Substitutions in an antibody Fv modeled against a bacterial glutaredoxin domain-containing protein

Target sequence: MAGDKPIVYTLPDCPTCLKLKLAWRRRGQPFEERMVSQRQDWLNEALALADTVPIIVWPDGRVEVGFEGEEG

Starting Fv: VH: EVQLQQSGAELVKPGASVKLSCTASGFIFKGSSIHWVKQRPEQGLEWIGRIKPEKGSIKYDPKFQGKATITADTSSNTAYLQLSSLTSEDTAVYYCARLGLHGYWGQGTTLTVSS VL: DIVLTQSQKFMSTSVGDRVSVTCKASQNINKNLAWYQQKPGQSPKALIYSATYRLSGVPDRFTGSGSGTDFTLTISNVQSEDLAEYFCQQDYNDPFTFGGGTKLEIK

Modelled complex:
């Protein structure tokens, strides 16, 4: 199915973002990373969704903020 | 694009209550935290509290327990700050703000408590 | 609560100068620090997020640096319109807290 992997908005120095990426790489969960410090349009997309990173957008449109109860 | 529009200035008498509003646009309101901040010229910025509308969780600075009541209406994307038992110490500008990756502040509401 | 200390309450400078506003956190906050500019009669305007990243529309003469406990906002080539108060704010832990502010005066 088209769009079958989640999009994750991140920052390079975000510990929770690192935890998410390590956990998902370890279990083989594919994802598209959008590091918001690299592109203004990615920052704008993230700000429309939530206050902070990481932000997960699932293929079905669900939005989750944080990872395992943590943010930032 | 992201906007926090606050209600207009208030002139109220000591002992009364007032309810200030903050209407959000340009982002998903329920997925955000809305903070309320008091500013007086010599005292800087004082955090009052915040509400997370989706989870319904509210936190107050202990100094504002019993003084402030923060609520939100997700159907209108509006957060509210109610201040009770007003005194001259409550005269200030009150801001709502969305903090985090990009701090967005409302324009502020001036509250004057005068007999 | 995390205390943010801006040790200089007032600073005076001239157009064209370079000035640095400092902010110290009472504990490690990684890079979870923002800088705001507030001009008289206006609400705060965000300048820097995550200690070092400039927001859109902020002149490149504004530079954020630091991590951990020590943070600096540097304004190079100061302009007359930079007359404002500058605040740091942490978003590491709830409650979010603010520095006491630094008023920049332009001669």

Numbering is sequential along each chain. Antibody residues are marked VH or VL, and unmarked residues belong to the target. All structures and binding effects described here were computed rather than measured.

The site combined a helical stretch, including Gln40, Leu43, Leu47, Ala48 and Leu49, with loops carrying Leu11, Pro12, Asp13, Ala50 and Asp51. In the starting model, CDR-H1 lay along Ala48 and Leu49, while CDR-H3 covered Leu47 and Asp51. VL reached Leu11 through Asp13, along with Ser37, Gln40 and Leu43. Each mutant was built on and compared with the baseline, the best design up to that point.

1. Under VH R98D, predicted affinity for the target fell sharply. VH Arg98, in CDR-H3, had hydrogen-bonded to the backbone of Leu47 and Ala50 and formed a salt bridge with Asp51. The mutant could not be placed reliably on the target. Aspartate probably failed because it cannot donate those hydrogen bonds and brings a negative charge toward Asp51.

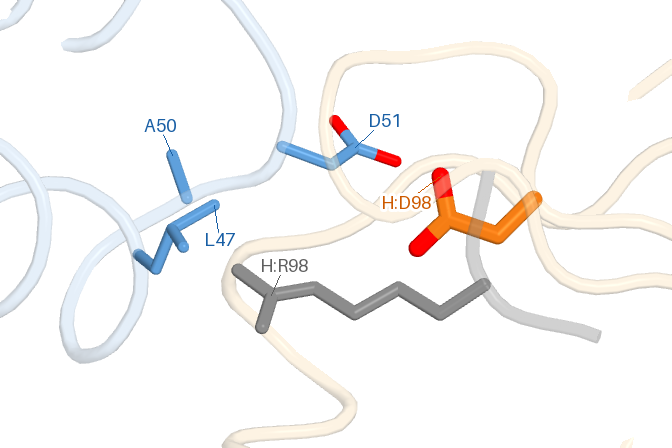
VH R98D near Leu47, Ala50 and Asp51, with the old side chain in gray, the new one in orange and target residues in blue. Here and below, any dashes link polar atoms that lie close in one sampled model; the text follows the consensus of the predictions, so the two can differ.

2. VH R98N/VL K31R greatly weakened predicted binding. The pair replaced two salt-bridging residues, VH Arg98 at Asp51 and VL Lys31 at Asp13, and no dependable binding mode emerged. Arginine preserves lysine's charge, whereas asparagine lacks arginine's charge and reach, making the VH substitution the likelier cause.

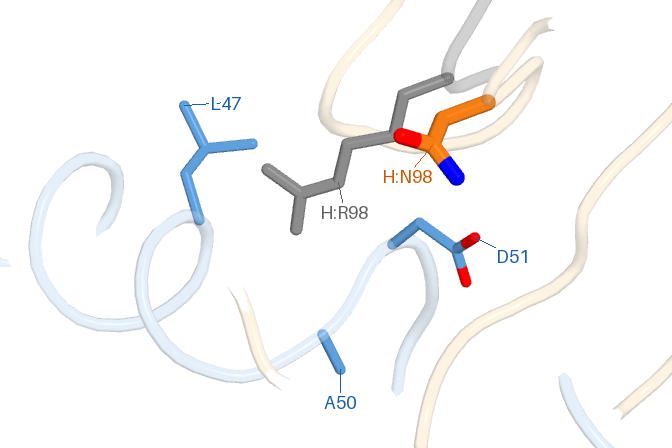
VH R98N beside Leu47, Ala50 and Asp51.

3. The modeled interaction between the target and the VH S32R/H102M mutant suffered badly. VH Ser32 had only grazed Asp51, and VH His102 had rested against Leu47. The mutant's position on the target was uncertain. A bulky arginine may have crowded the interface, but the two effects could not be separated.

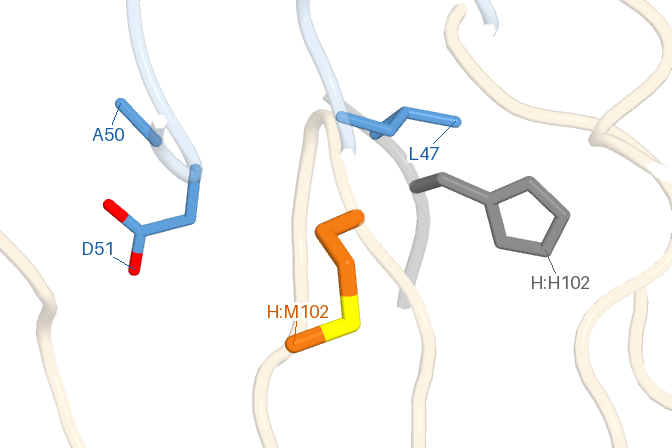
VH H102M with Leu47, Ala50 and Asp51.

4. Modeling VL Y49S suggested much poorer binding. VL Tyr49, a framework residue just before CDR-L2, had packed against Leu11 and Leu43. With serine, no convincing complex was obtained, plausibly because so small and polar a side chain cannot cover two leucines.

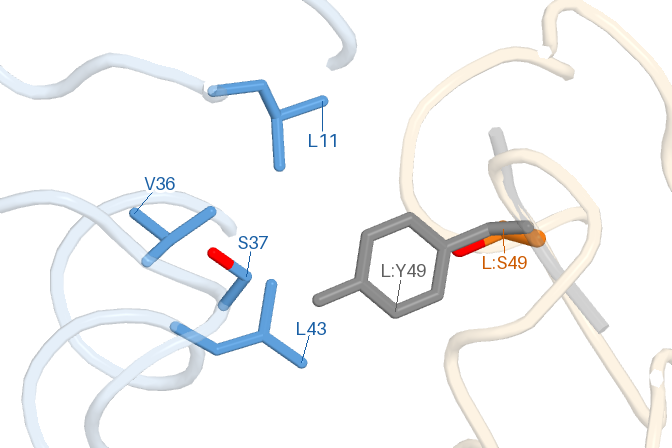
VL Y49S near Leu11, Val36, Ser37 and Leu43.

5. The modeled interface after VH I28V was about as stable as before. Valine lost the contact that this CDR-H1 isoleucine had made with Leu49 but kept the main-chain hydrogen bond to Ala48, suggesting that isoleucine's extra carbon contributed little. With no clear gain, the starting design remained the baseline.

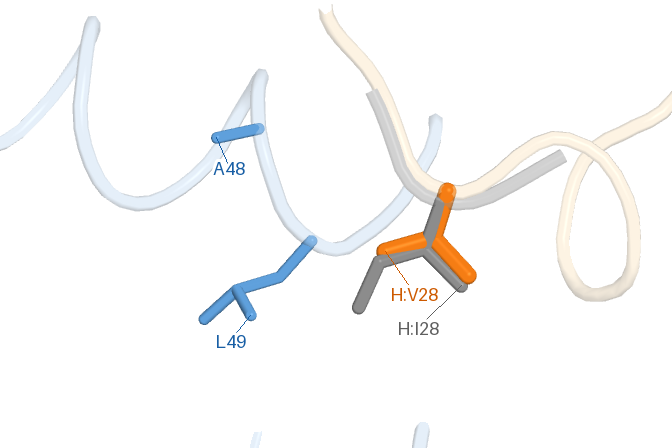
VH I28V next to Ala48 and Leu49.

6. Under VL K31R, predicted affinity held steady, and the substitution was not kept. Arginine reproduced lysine's packing and salt bridge with Asp13 from CDR-L1, although VL Tyr53 lost its hydrogen bond to that aspartate. This tolerance pointed to VH R98N as the damaging half of mutant 2.

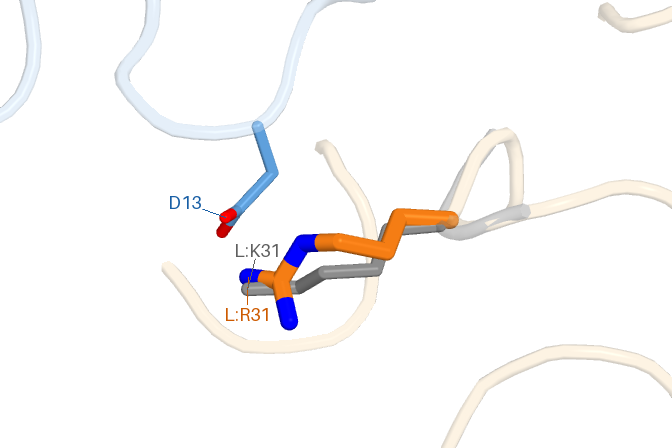
VL K31R facing Asp13.

7. VH G31N improved predicted binding. Glycine at this CDR-H1 position had made no consistent contact, whereas asparagine hydrogen-bonded to the Leu49 backbone and packed against Ala50 and Val65. VH Ser32 also settled against Asp51. These additions apparently outweighed the loss of the VH Arg98 salt bridge and of some packing at Leu43 and Pro12. The mutant became the baseline.

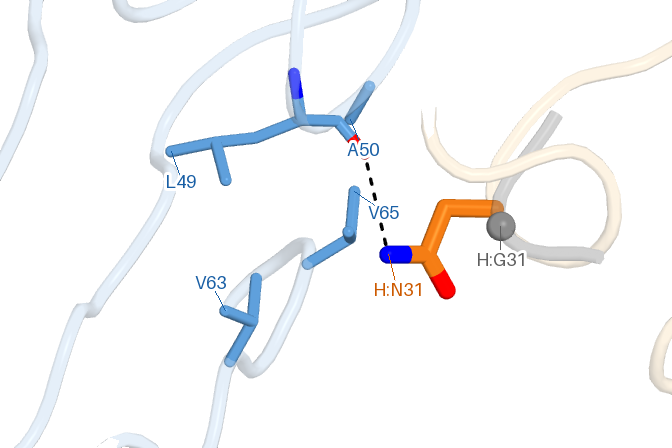
VH G31N among Leu49, Ala50, Val63 and Val65.

8. The computed interaction with the target benefited from VH F27L/VL K31T, and both substitutions were carried forward. Each reduced direct contact: leucine only brushed Ala48, where phenylalanine had packed, and threonine hardly reached Asp13, giving up the salt bridge. Elsewhere, VH Arg98 regained its salt bridge, VH Ser33 added a hydrogen bond to Asp51, and VL Ser56 formed a backbone hydrogen bond with Gln40, while a few other contacts lapsed. The smaller side chains may have let the Fv seat differently, but neither could be credited alone.

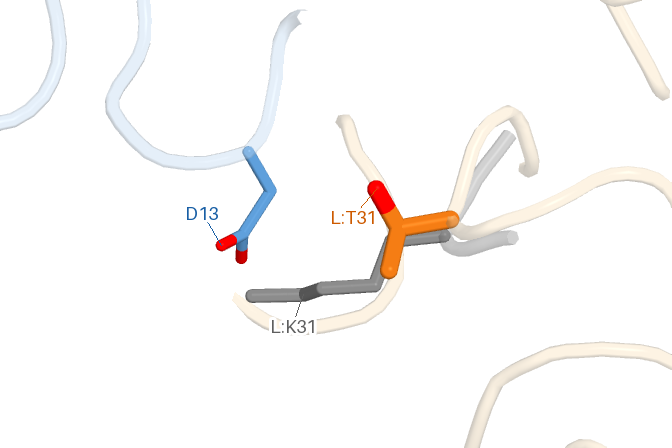
VL K31T opposite Asp13.

9. Modeling VH H102V suggested better binding, and this mutant became the baseline. Valine packed against Leu47 as histidine had, and a compact nonpolar group may suit that leucine better than a polar ring. The contacts did not otherwise explain the gain: VH Leu101 left Leu47, and both the VH Arg98 salt bridge and the added VH Ser33 hydrogen bond disappeared.

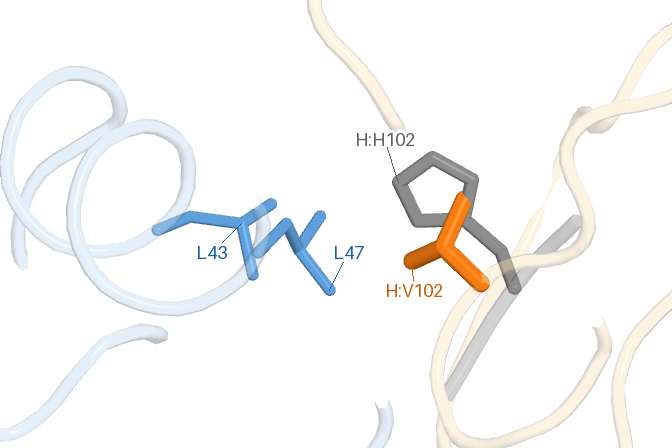
VH H102V near Leu43 and Leu47.

10. The modeled interface after VL Y49G was far less stable. In this baseline the tyrosine packed against Leu43, while glycine made no lasting target contact. VH Leu101 picked up contacts with Leu47 and Thr52, but these evidently could not make up for the missing ring.

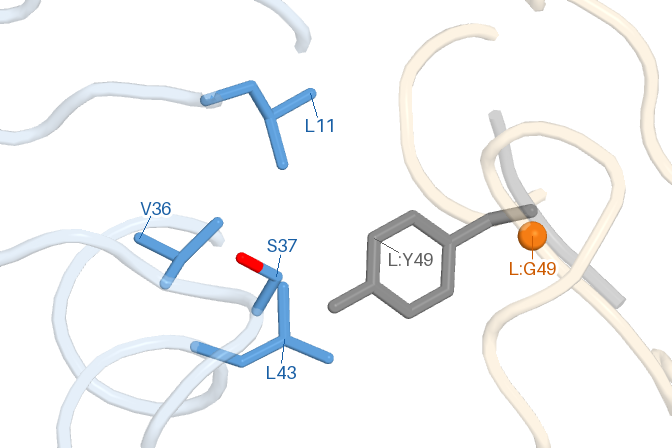
VL Y49G with Leu11, Val36, Ser37 and Leu43.

11. Under VH S33D, predicted affinity stayed about the same, so serine was retained. The backbone hydrogen bond to Asp51 survived, but the new carboxylate sat close to that like-charged residue. VH Asn31 gained a main-chain hydrogen bond to Asp51, which may have offset the repulsion.

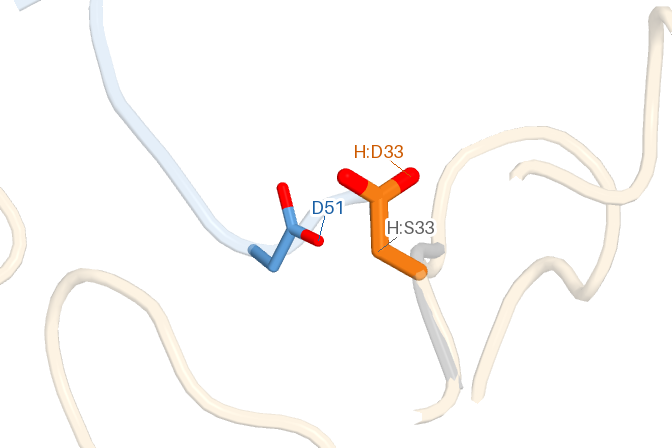
VH S33D close to Asp51.

12. VL Y49D severely weakened predicted binding. With aspartate replacing the ring that lay against Leu43, the Fv found no well-defined position. Besides being too short, aspartate would probably pay a high price for burying its charge beside a leucine.

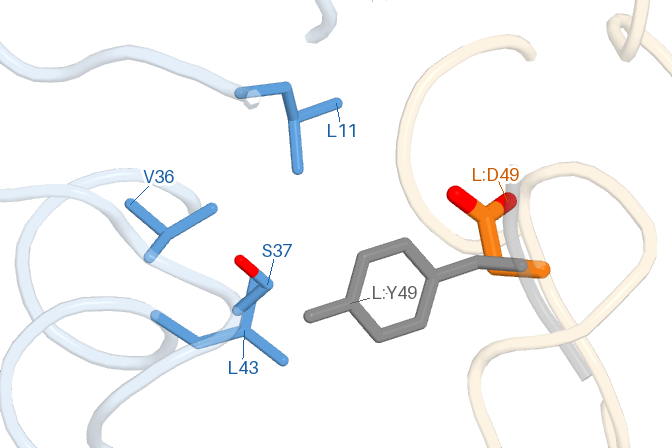
VL Y49D near Leu11, Val36, Ser37 and Leu43.

13. The predicted interaction suffered heavily when VL Y49S was made on the newer baseline. Serine kept no regular contact with Leu43 or any other target residue, and VL Thr31 lost the packing it had by then established on Asp13. As in mutant 4, the tyrosine's bulk appeared to be needed.

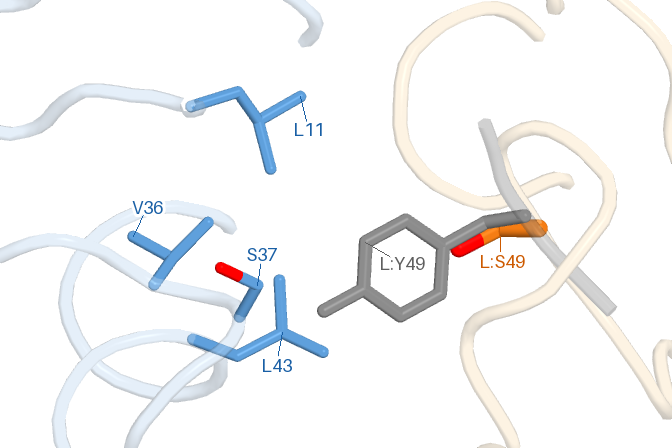
VL Y49S shown with Leu11, Val36, Ser37 and Leu43.

14. Modeling VH R98M suggested far poorer binding. Methionine still packed against Asp51 but could not make arginine's hydrogen bond to the Leu47 backbone, and new packing by VH Val2, Ser32 and Leu101 did not compensate. Because this baseline already lacked the salt bridge, the result suggested that arginine's long reach to the backbone mattered in its own right.

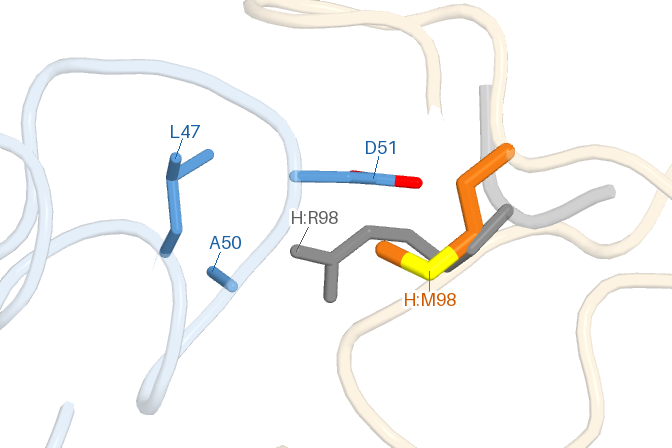
VH R98M alongside Leu47, Ala50 and Asp51.

15. The modeled interface after VH G26I/VL T31I was much less stable. Contacts at both positions hardly changed, with a glancing touch on Ala48 and packing on Asp13, and some packing was even added elsewhere, so the contacts did not account for the drop. Losing glycine's backbone flexibility or placing a hydrophobic group against aspartate could each have contributed.

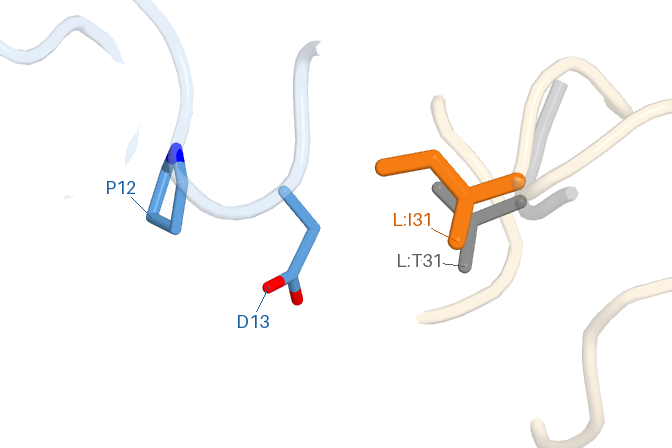
VL T31I next to Pro12 and Asp13.

16. Under VH L101Q/VL Y49L, predicted affinity dropped steeply, and no trustworthy complex formed. VH Leu101 had packed against Leu11 and made a main-chain hydrogen bond with Asp51, while VL Tyr49 had covered Leu43. Glutamine is more polar than leucine, and leucine is smaller than tyrosine, so either substitution could have disrupted this hydrophobic patch.

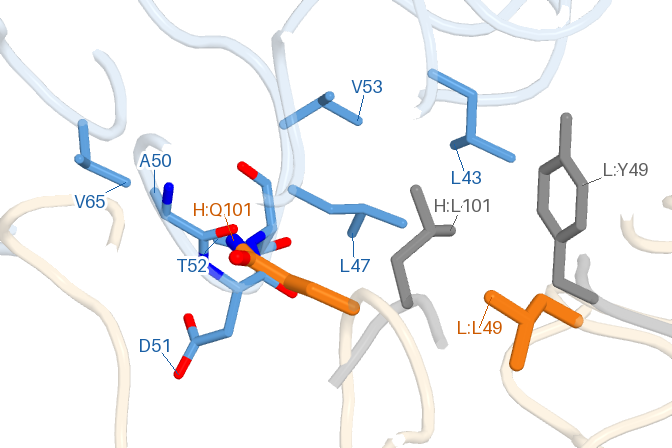
VH L101Q/VL Y49L laid onto the earlier design's pose, with Leu43, Leu47, Ala50, Asp51, Thr52, Val53 and Val65.

17. VH I28V, made on the newer baseline, had essentially no effect on predicted binding and was not adopted. This time valine kept both the Ala48 hydrogen bond and the Leu49 packing, while VL Tyr49 and Tyr53 gained contacts with Leu11 and Pro12. Either branched side chain seemed adequate here.

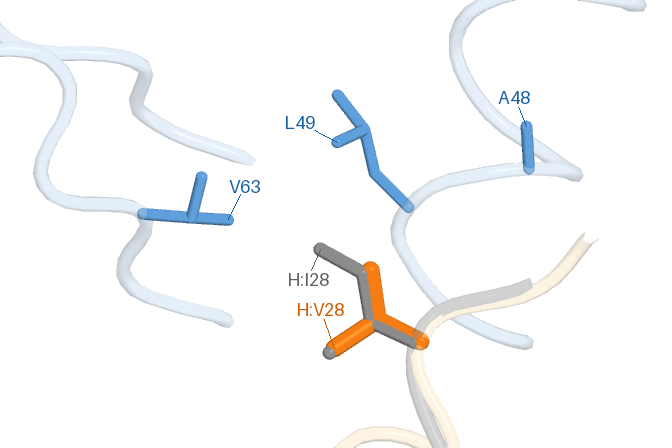
VH I28V near Ala48, Leu49 and Val63.

The best design overall was mutant 9, which carried VH F27L/G31N/H102V and VL K31T. Its interface was modeled with confidence, and it was predicted to bind far better than the starting Fv.

Final Fv: VH: EVQLQQSGAELVKPGASVKLSCTASGLIFKNSSIHWVKQRPEQGLEWIGRIKPEKGSIKYDPKFQGKATITADTSSNTAYLQLSSLTSEDTAVYYCARLGLVGYWGQGTTLTVSS VL: DIVLTQSQKFMSTSVGDRVSVTCKASQNINTNLAWYQQKPGQSPKALIYSATYRLSGVPDRFTGSGSGTDFTLTISNVQSEDLAEYFCQQDYNDPFTFGGGTKLEIK

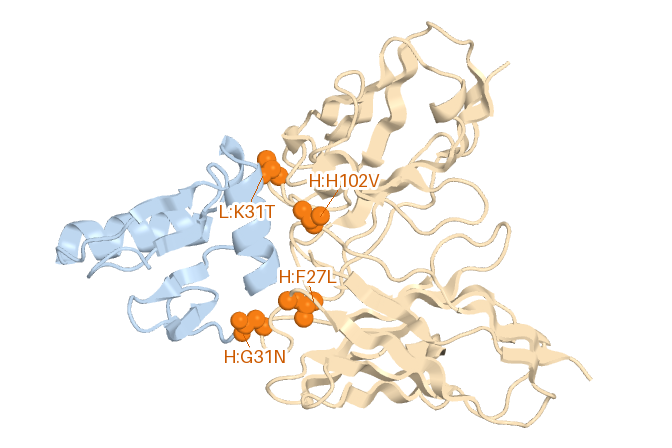
The final complex, with the target in pale blue, the Fv in pale orange and side chains that differ from the start as orange spheres.

The predictions favor a binder that hydrogen-bonds to the target's backbone from Leu47 to Asp51 and covers the nearby leucines. The hydrogen bonds call for arginine at VH 98 and asparagine at VH 31, supported by the main chain at VH 28, 33 and 101, with isoleucine or valine serving equally at VH 28. For the leucines, the models favor tyrosine at VL 49 against Leu43, valine at VH 102 beside VH Tyr104 against Leu47, and, on less direct evidence, leucine at VH 101 against Leu11. Salt bridges to Asp13 and Asp51 appear dispensable. The predictions argue most clearly against small or acidic residues at VL 49 and against acidic or neutral replacements for VH Arg98. Bulky residues at VH 26 or 32, methionine at VH 102, glutamine at VH 101, leucine at VL 49 and isoleucine at VL 31 also warrant caution, although each was tested only as part of a pair.